The target is a polymerase nucleotidyl transferase domain-containing protein, and the sequence used here may be just one domain of it. Its site is a mixed surface of helices and loops.

Target sequence: MEQVVRDKKWWQLISVARLFQYLPFIDLVFGSGSLVLGRVRQESDLDVLTVARSGRLYIARFFCLLTFGLLGKRTHMDRLNEGLCFNHILTKEVFRLPEPHYEYDHLLYNNLVPIYGSEVLINEFYQVNNDWLGEVRRFEDDLRYYNEVHFLKRGVEALLSGKLGDWLEGVLMKIQLRKIKRSIVRYSNEDSIVCCNEKEVKLWFNPNSKNG

The helices contribute L37, E103, Y104, H106, L107, N111 and N130 to W132. The loops add R39, R96, E99 to H101, G134 and N208 to G212. The binder is an antibody Fv. Its residues are marked VH or VL and numbered sequentially along each chain, while unmarked residues belong to the target.

Starting design: VH: DVQLQESGPSLVKPSQTLSLTCSVTGDSITKGEWSWIRKFPGNRLEYMGYVYYSGSPYYNPSLKSRISITRDTSKNQYYLDLNSVTTEDTATYYCANPLRGYWGQGTLVTVSA VL: DIVLTQSPATLSVTPGNSVSLSCRASQSVNQVLHWYQQKSHESPRLLIKFASQSMSGIPSRFSGSGSGTDFTLSINSVETEDFGMYFCQQGMAFPYTFGGGTKLEIK

At the start, VH CDR-H2 lies along E99 to H101, and CDR-H1 reaches H106 and D131. CDR-H3 and the VL loops gather around E103, with CDR-L1 extending toward L37 and R39. All structures and effects on binding here are computed, not measured. Each candidate is built from and compared with the current lead, initially the starting design.

The first candidate, VH G32N, ranks worse. In the current lead, this CDR-H1 glycine forms a backbone-to-backbone hydrogen bond with D131. With asparagine, no reliable pose emerges. Glycine may permit a close approach or a backbone shape that a side chain disturbs, and it stays.

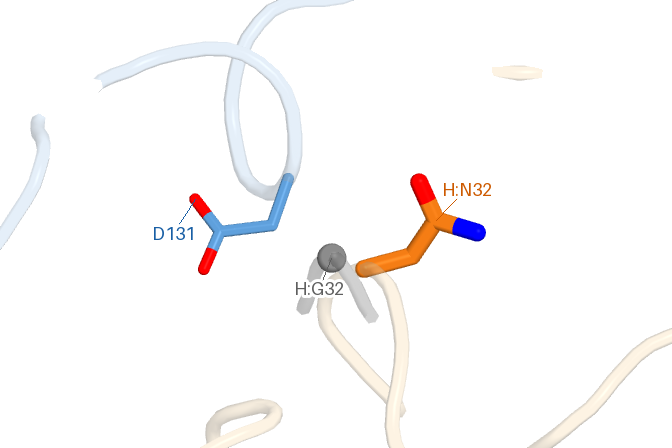
VH G32N is shown near D131, with the old residue in gray, the new in orange and the target in blue. Throughout, dashed lines are the polar contacts of just the one model drawn; only those that persist from model to model count as bonds in the text.

With VH K31R, VH Y50K and VL N30D together, predicted affinity rises. VH K31 in CDR-H1 only brushed D131, whereas the arginine rests against it and hydrogen-bonds to N130. VH 50 in CDR-H2 stays peripheral, trading faint contact with P100 and Y102 for faint contact with H101 and G212. VL 30 in CDR-L1 gives up packing against Y104 and G212 and forms a salt bridge with R39. That charge pairing is a plausible source of the gain, but the edits are not separated here. All three enter the current lead.

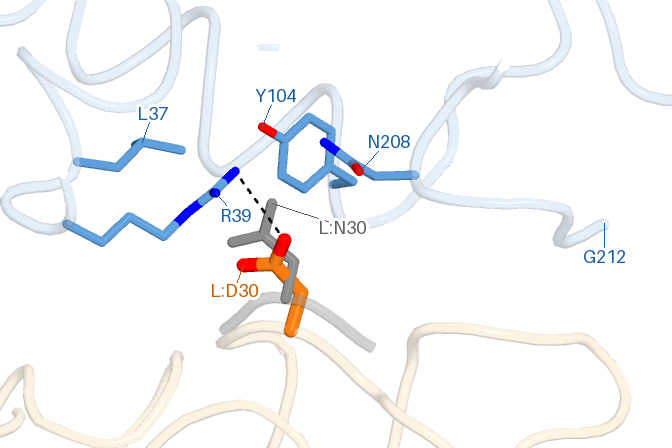
VL N30D is shown with L37, R39, Y104, N208 and G212.

Combining VH S56F, VL A93G and VL Y96R gives a candidate that ranks worse. In the current lead, VH S56 grazes E99, while in CDR-L3, VL A93 grazes K210 and VL Y96 lies against E103. An arginine might seem a natural partner for E103, but the complex cannot be modelled with confidence, and no single edit can be blamed. None is kept.

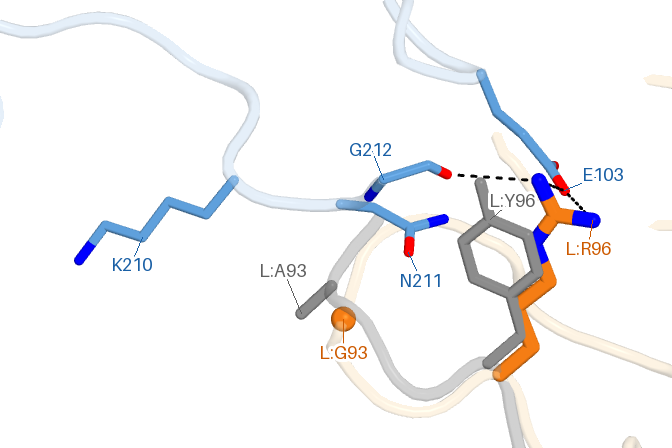
VL Y96R and VL A93G are shown with E103, K210, N211 and G212.

VH R31K leaves predicted affinity essentially unchanged. The restored lysine still lies against D131 but lacks the hydrogen bond to N130. That bond therefore appears to be worth little, and the earlier gain more likely came from VH Y50K, VL N30D or both. The current lead keeps its arginine.

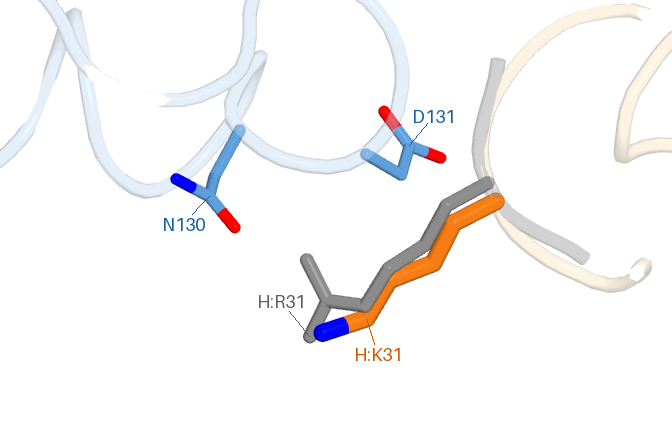
VH R31K is shown beside N130 and D131.

Predicted affinity falls with VL F50M. The CDR-L2 phenylalanine sits against E103 and L107, and the methionine version yields no dependable pose. Methionine is also hydrophobic, but a flexible chain may cover this helical surface less well than a flat, rigid ring. The edit is dropped.

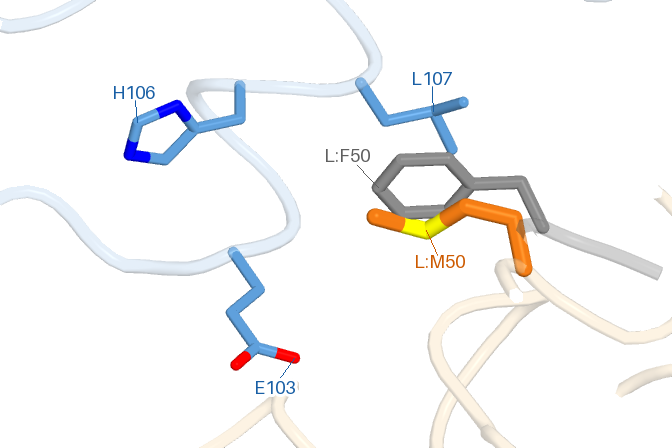
VL F50M is shown with E103, H106 and L107.

VH Y53R ranks better. The CDR-H2 tyrosine hydrogen-bonded to R96 and H101 and nestled among those residues, E99, D131 and W132. Arginine gives up much of this, but makes a salt bridge with D131 and a backbone hydrogen bond with E99. It also stays against R96, bringing like charges close. The nearby acidic residues presumably more than offset that repulsion.

Elsewhere, VH S54 gains a backbone hydrogen bond with E99, VL F50 reaches H106 and VL F94 meets Y102, while VL Q31 loses its packing against R39. Some of the benefit may come from this wider resettling. The candidate becomes the current lead.

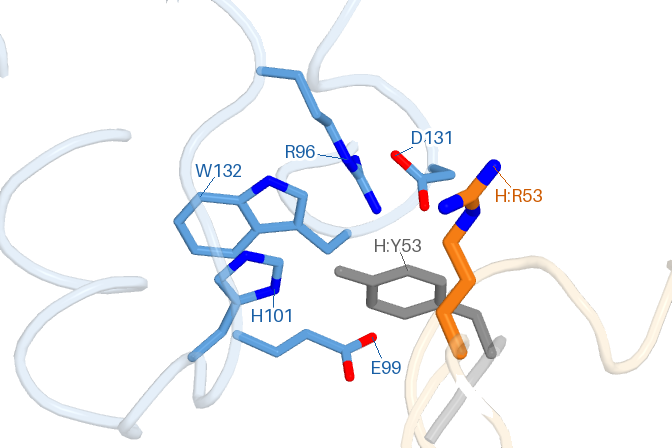
VH Y53R is shown among R96, E99, H101, D131 and W132.

For VH L99F, VL D30A and VL F94Y together, predicted affinity falls sharply. In the current lead, VH L99 in CDR-H3 fits against E103 and H106, VL D30 pairs with R39, and VL F94 in CDR-L3 contacts Y102, N211 and G212. The candidate has no trustworthy pose. Alanine cannot keep the salt bridge, and the other edits add bulk at occupied positions, so any of them could contribute. All are discarded.

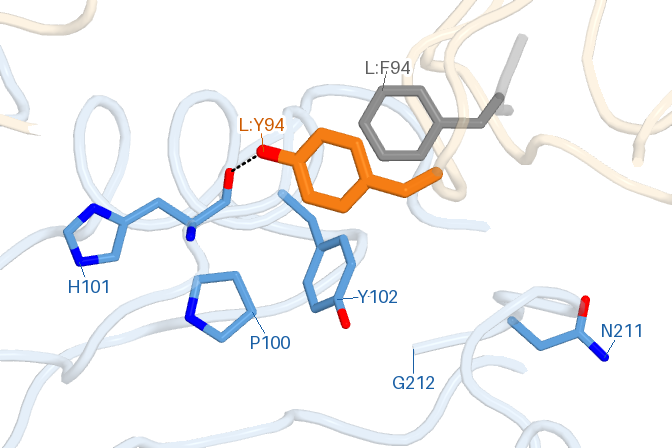
VL F94Y is shown with P100, H101, Y102, N211 and G212.

VH R31N raises predicted affinity. The arginine's hydrogen bond to N130 disappears, and its packing against D131 dwindles to a light touch. In the other chain, VL M92 gains contact with S209. The local contacts do not explain the improvement, though they agree with the lysine result that the N130 bond is dispensable. Asparagine is carried into the current lead.

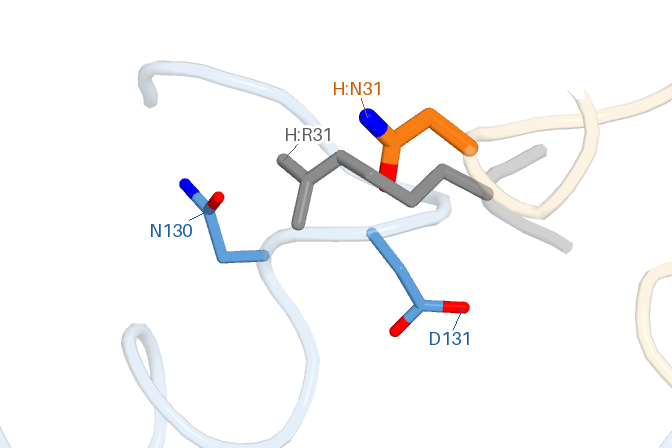
VH R31N is shown beside N130 and D131.

The candidate with VL G91L ranks far worse. This CDR-L3 glycine only skims E103 and G212, and leucine presses directly against E103. That new contact comes with losses around it: VL H34 no longer hydrogen-bonds to E103, VH L99 separates from E103, and VL V32 leaves Y104. The added bulk seems to intrude on the space that lets the glutamate sit among its partners. Glycine stays.

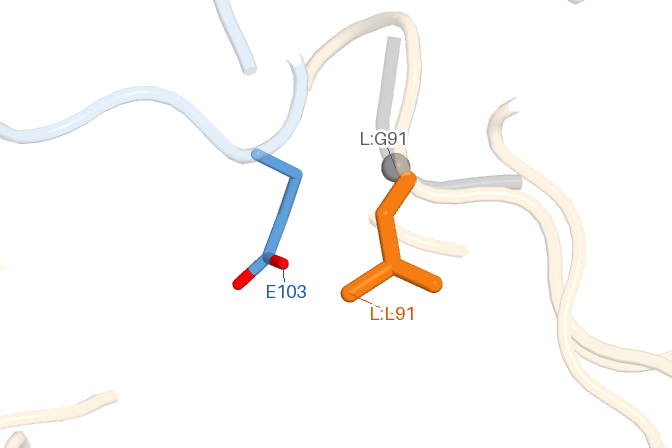
VL G91L is shown next to E103.

VL G91K also brings a steep fall in predicted affinity. Lysine could in principle turn the glycine's slight contact with E103 into a salt bridge, yet no credible pose is found. Taken with leucine, this suggests a shortage of room that a complementary charge cannot overcome. The edit is not kept.

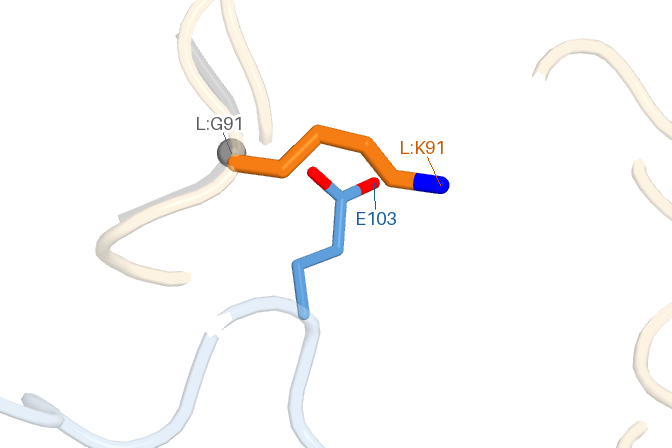
VL G91K, laid onto the earlier design's pose, is shown next to E103.

VH G32P, VH Y52M and VL F50L, made together, rank far worse. In the current lead, VH G32 bonds to the D131 backbone, VH Y52 in CDR-H2 covers E99, P100 and H101, and VL F50 covers E103, H106 and L107. The candidate's placement is too uncertain to read new contacts. Proline restricts the backbone and lacks an amide hydrogen, and the other edits each remove an aromatic ring, but their shares of the loss are unknown. The current lead stands.

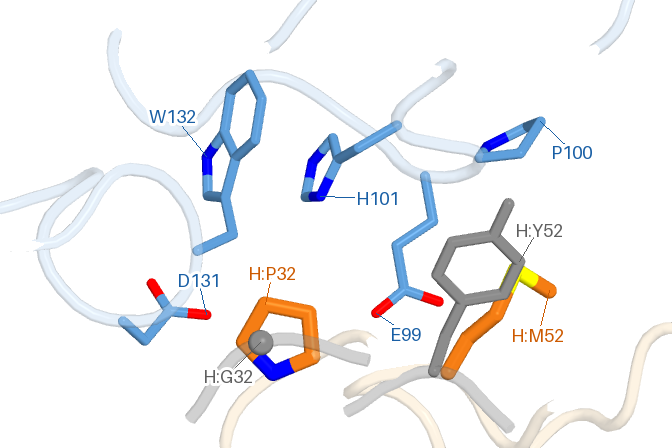
VH Y52M and VH G32P, laid onto the earlier design's pose, are shown with E99, P100, H101, D131 and W132.

With VH L99D, predicted affinity falls. Leucine lay against E103 and H106, whereas aspartate loses that packing and puts a negative charge close to E103. Repulsion and the loss of nonpolar surface probably both count, so leucine is retained.

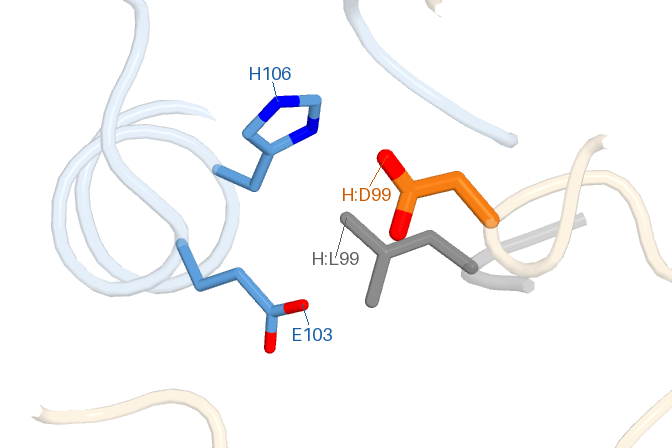
VH L99D is shown with E103 and H106.

VH N31T ranks worse. Threonine touches D131 as lightly as asparagine does, but its neighbours change. VH G32 loses the backbone hydrogen bond with D131, and VH E33 loses its hydrogen bond to H106 and ends up near E99, another negative charge. Threonine's branching close to the backbone may reshape CDR-H1. VH 31 thus seems to matter more through the loop's conformation than through its own contacts, and asparagine remains.

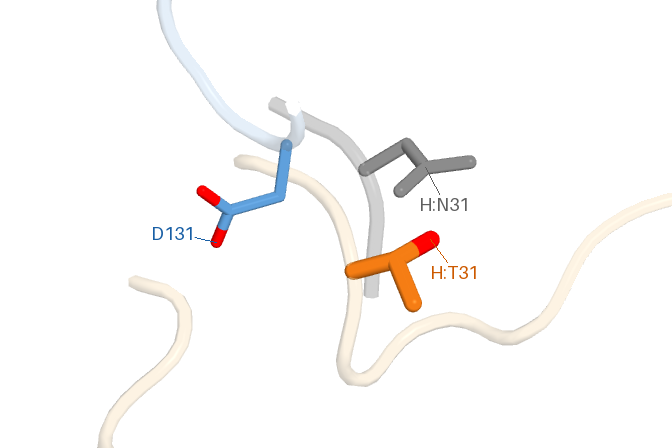
VH N31T is shown beside D131.

Predicted affinity falls a long way with VH Y52F, VL F50N and VL Y96F. The original residues lie, respectively, along E99 to H101, across E103, H106 and L107, and against E103 and G212. No convincing pose is obtained for the candidate. The tyrosine edits remove only hydroxyl groups, while VL F50N replaces a hydrophobic ring with a small polar group. The latter is a reasonable suspect given the methionine result, but it is not isolated. None of the edits goes forward.

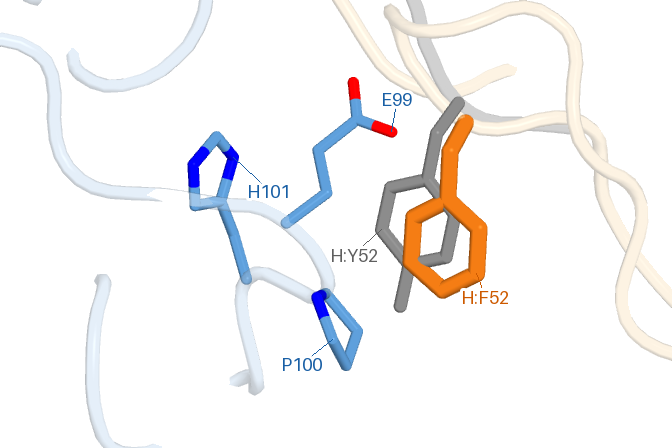
VH Y52F, laid onto the earlier design's pose, is shown with E99, P100 and H101.

On its own, VL F50L ranks far worse. The phenylalanine spans E103, H106 and L107, and with leucine the model cannot settle on a pose. This edit alone could therefore account for the poor showing of the earlier combination that contained it, though that does not clear its companions. Since methionine also ranks worse, the position appears to need the ring's shape as well as its hydrophobicity. Phenylalanine stays.

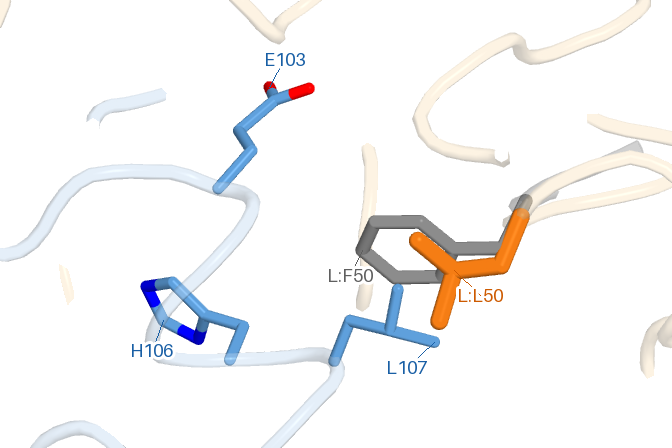
VL F50L is shown with E103, H106 and L107.

The combination of VH N31H, VH L99D and VL Y96F causes a large fall in predicted affinity. At VH 31, a light touch on D131 gives way to no persistent contact. VH D99 only grazes H106, where leucine met both H106 and E103, and VL F96 keeps G212 but leaves E103. VH G32 and VH R100 also lose their hydrogen bonds to the D131 backbone, and VL M92 leaves S209. The hold on both E103 and D131 appears to loosen. VH L99D is already unfavorable alone, but the other edits cannot be judged individually. The current lead is unchanged.

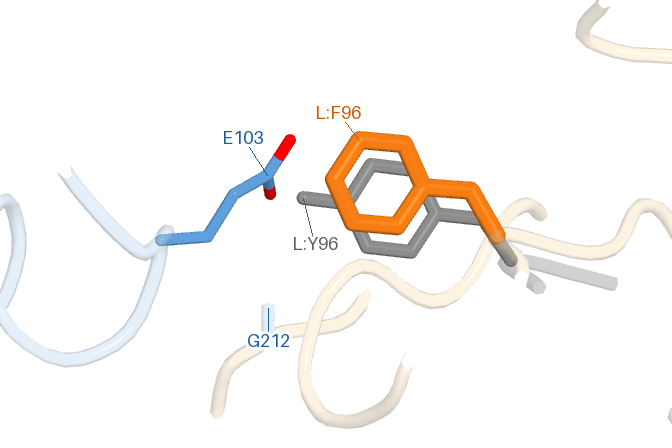
VL Y96F is shown with E103 and G212.

VL G91N ranks far worse. In place of the glycine's glancing contact with E103 and G212, asparagine offers a modest polar side chain, but no well-defined pose results. Hydrophobic, charged and neutral polar replacements all fare badly here, which points to a need for glycine's small size or backbone freedom. The edit is dropped.

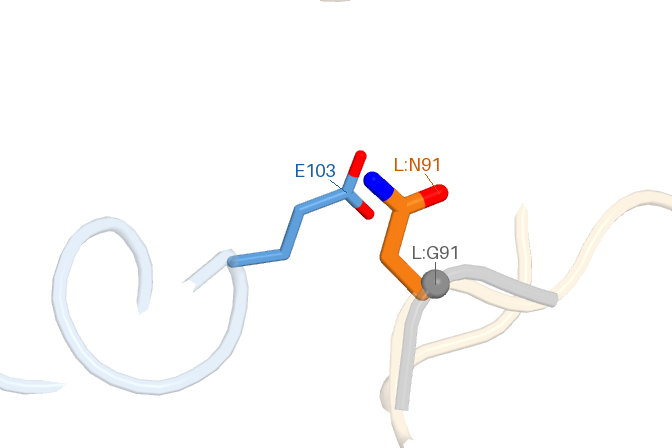
VL G91N, laid onto the earlier design's pose, is shown next to E103.

The best design overall carries VH K31N, VH Y50K, VH Y53R and VL N30D. It ranks far better than the start, and its interface is predicted with confidence.

Final design: VH: DVQLQESGPSLVKPSQTLSLTCSVTGDSITNGEWSWIRKFPGNRLEYMGKVYRSGSPYYNPSLKSRISITRDTSKNQYYLDLNSVTTEDTATYYCANPLRGYWGQGTLVTVSA VL: DIVLTQSPATLSVTPGNSVSLSCRASQSVDQVLHWYQQKSHESPRLLIKFASQSMSGIPSRFSGSGSGTDFTLSINSVETEDFGMYFCQQGMAFPYTFGGGTKLEIK

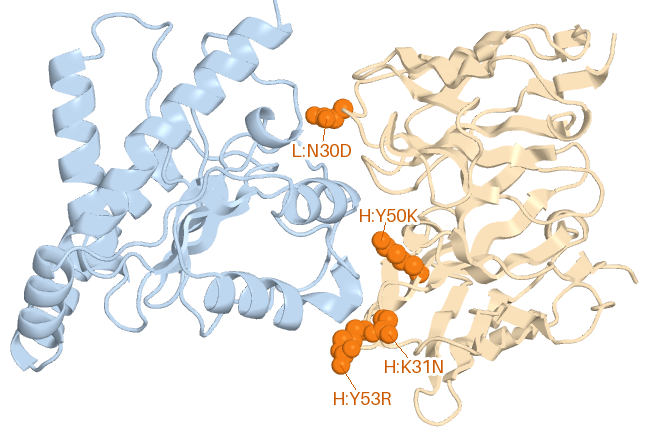
The whole final complex is shown with the target in pale blue, the binder in pale orange and the side chains that differ from the start as orange spheres.

Against this target, the predictions favor a close, uncrowded fit around E103. VL H34 supplies a hydrogen bond, while VH L99, VL V32, VL F50 and VL Y96 surround the side chain. VL 50 does best as an aromatic residue reaching H106 and L107, VH 99 as leucine rather than an acid, and VL 91 as glycine.

Around D131, they favor arginine at VH 53 for the salt bridge, with VH G32 and VH R100 bonding to the target backbone. Asparagine at VH 31 appears compatible with a CDR-H1 shape that also holds VH E33 against H106. VH Y52 and VH S54 engage the E99 loop, and an acidic VL 30 suits R39, although its benefit is never separated from that of VH K50.

The changes to avoid are adding a side chain at VL 91 or VH 32, replacing the VL 50 ring with an aliphatic chain, placing negative charge beside E103, and putting threonine at VH 31. In these predictions, an extra contact is worth little if it displaces the surrounding ones that hold E103 and D131.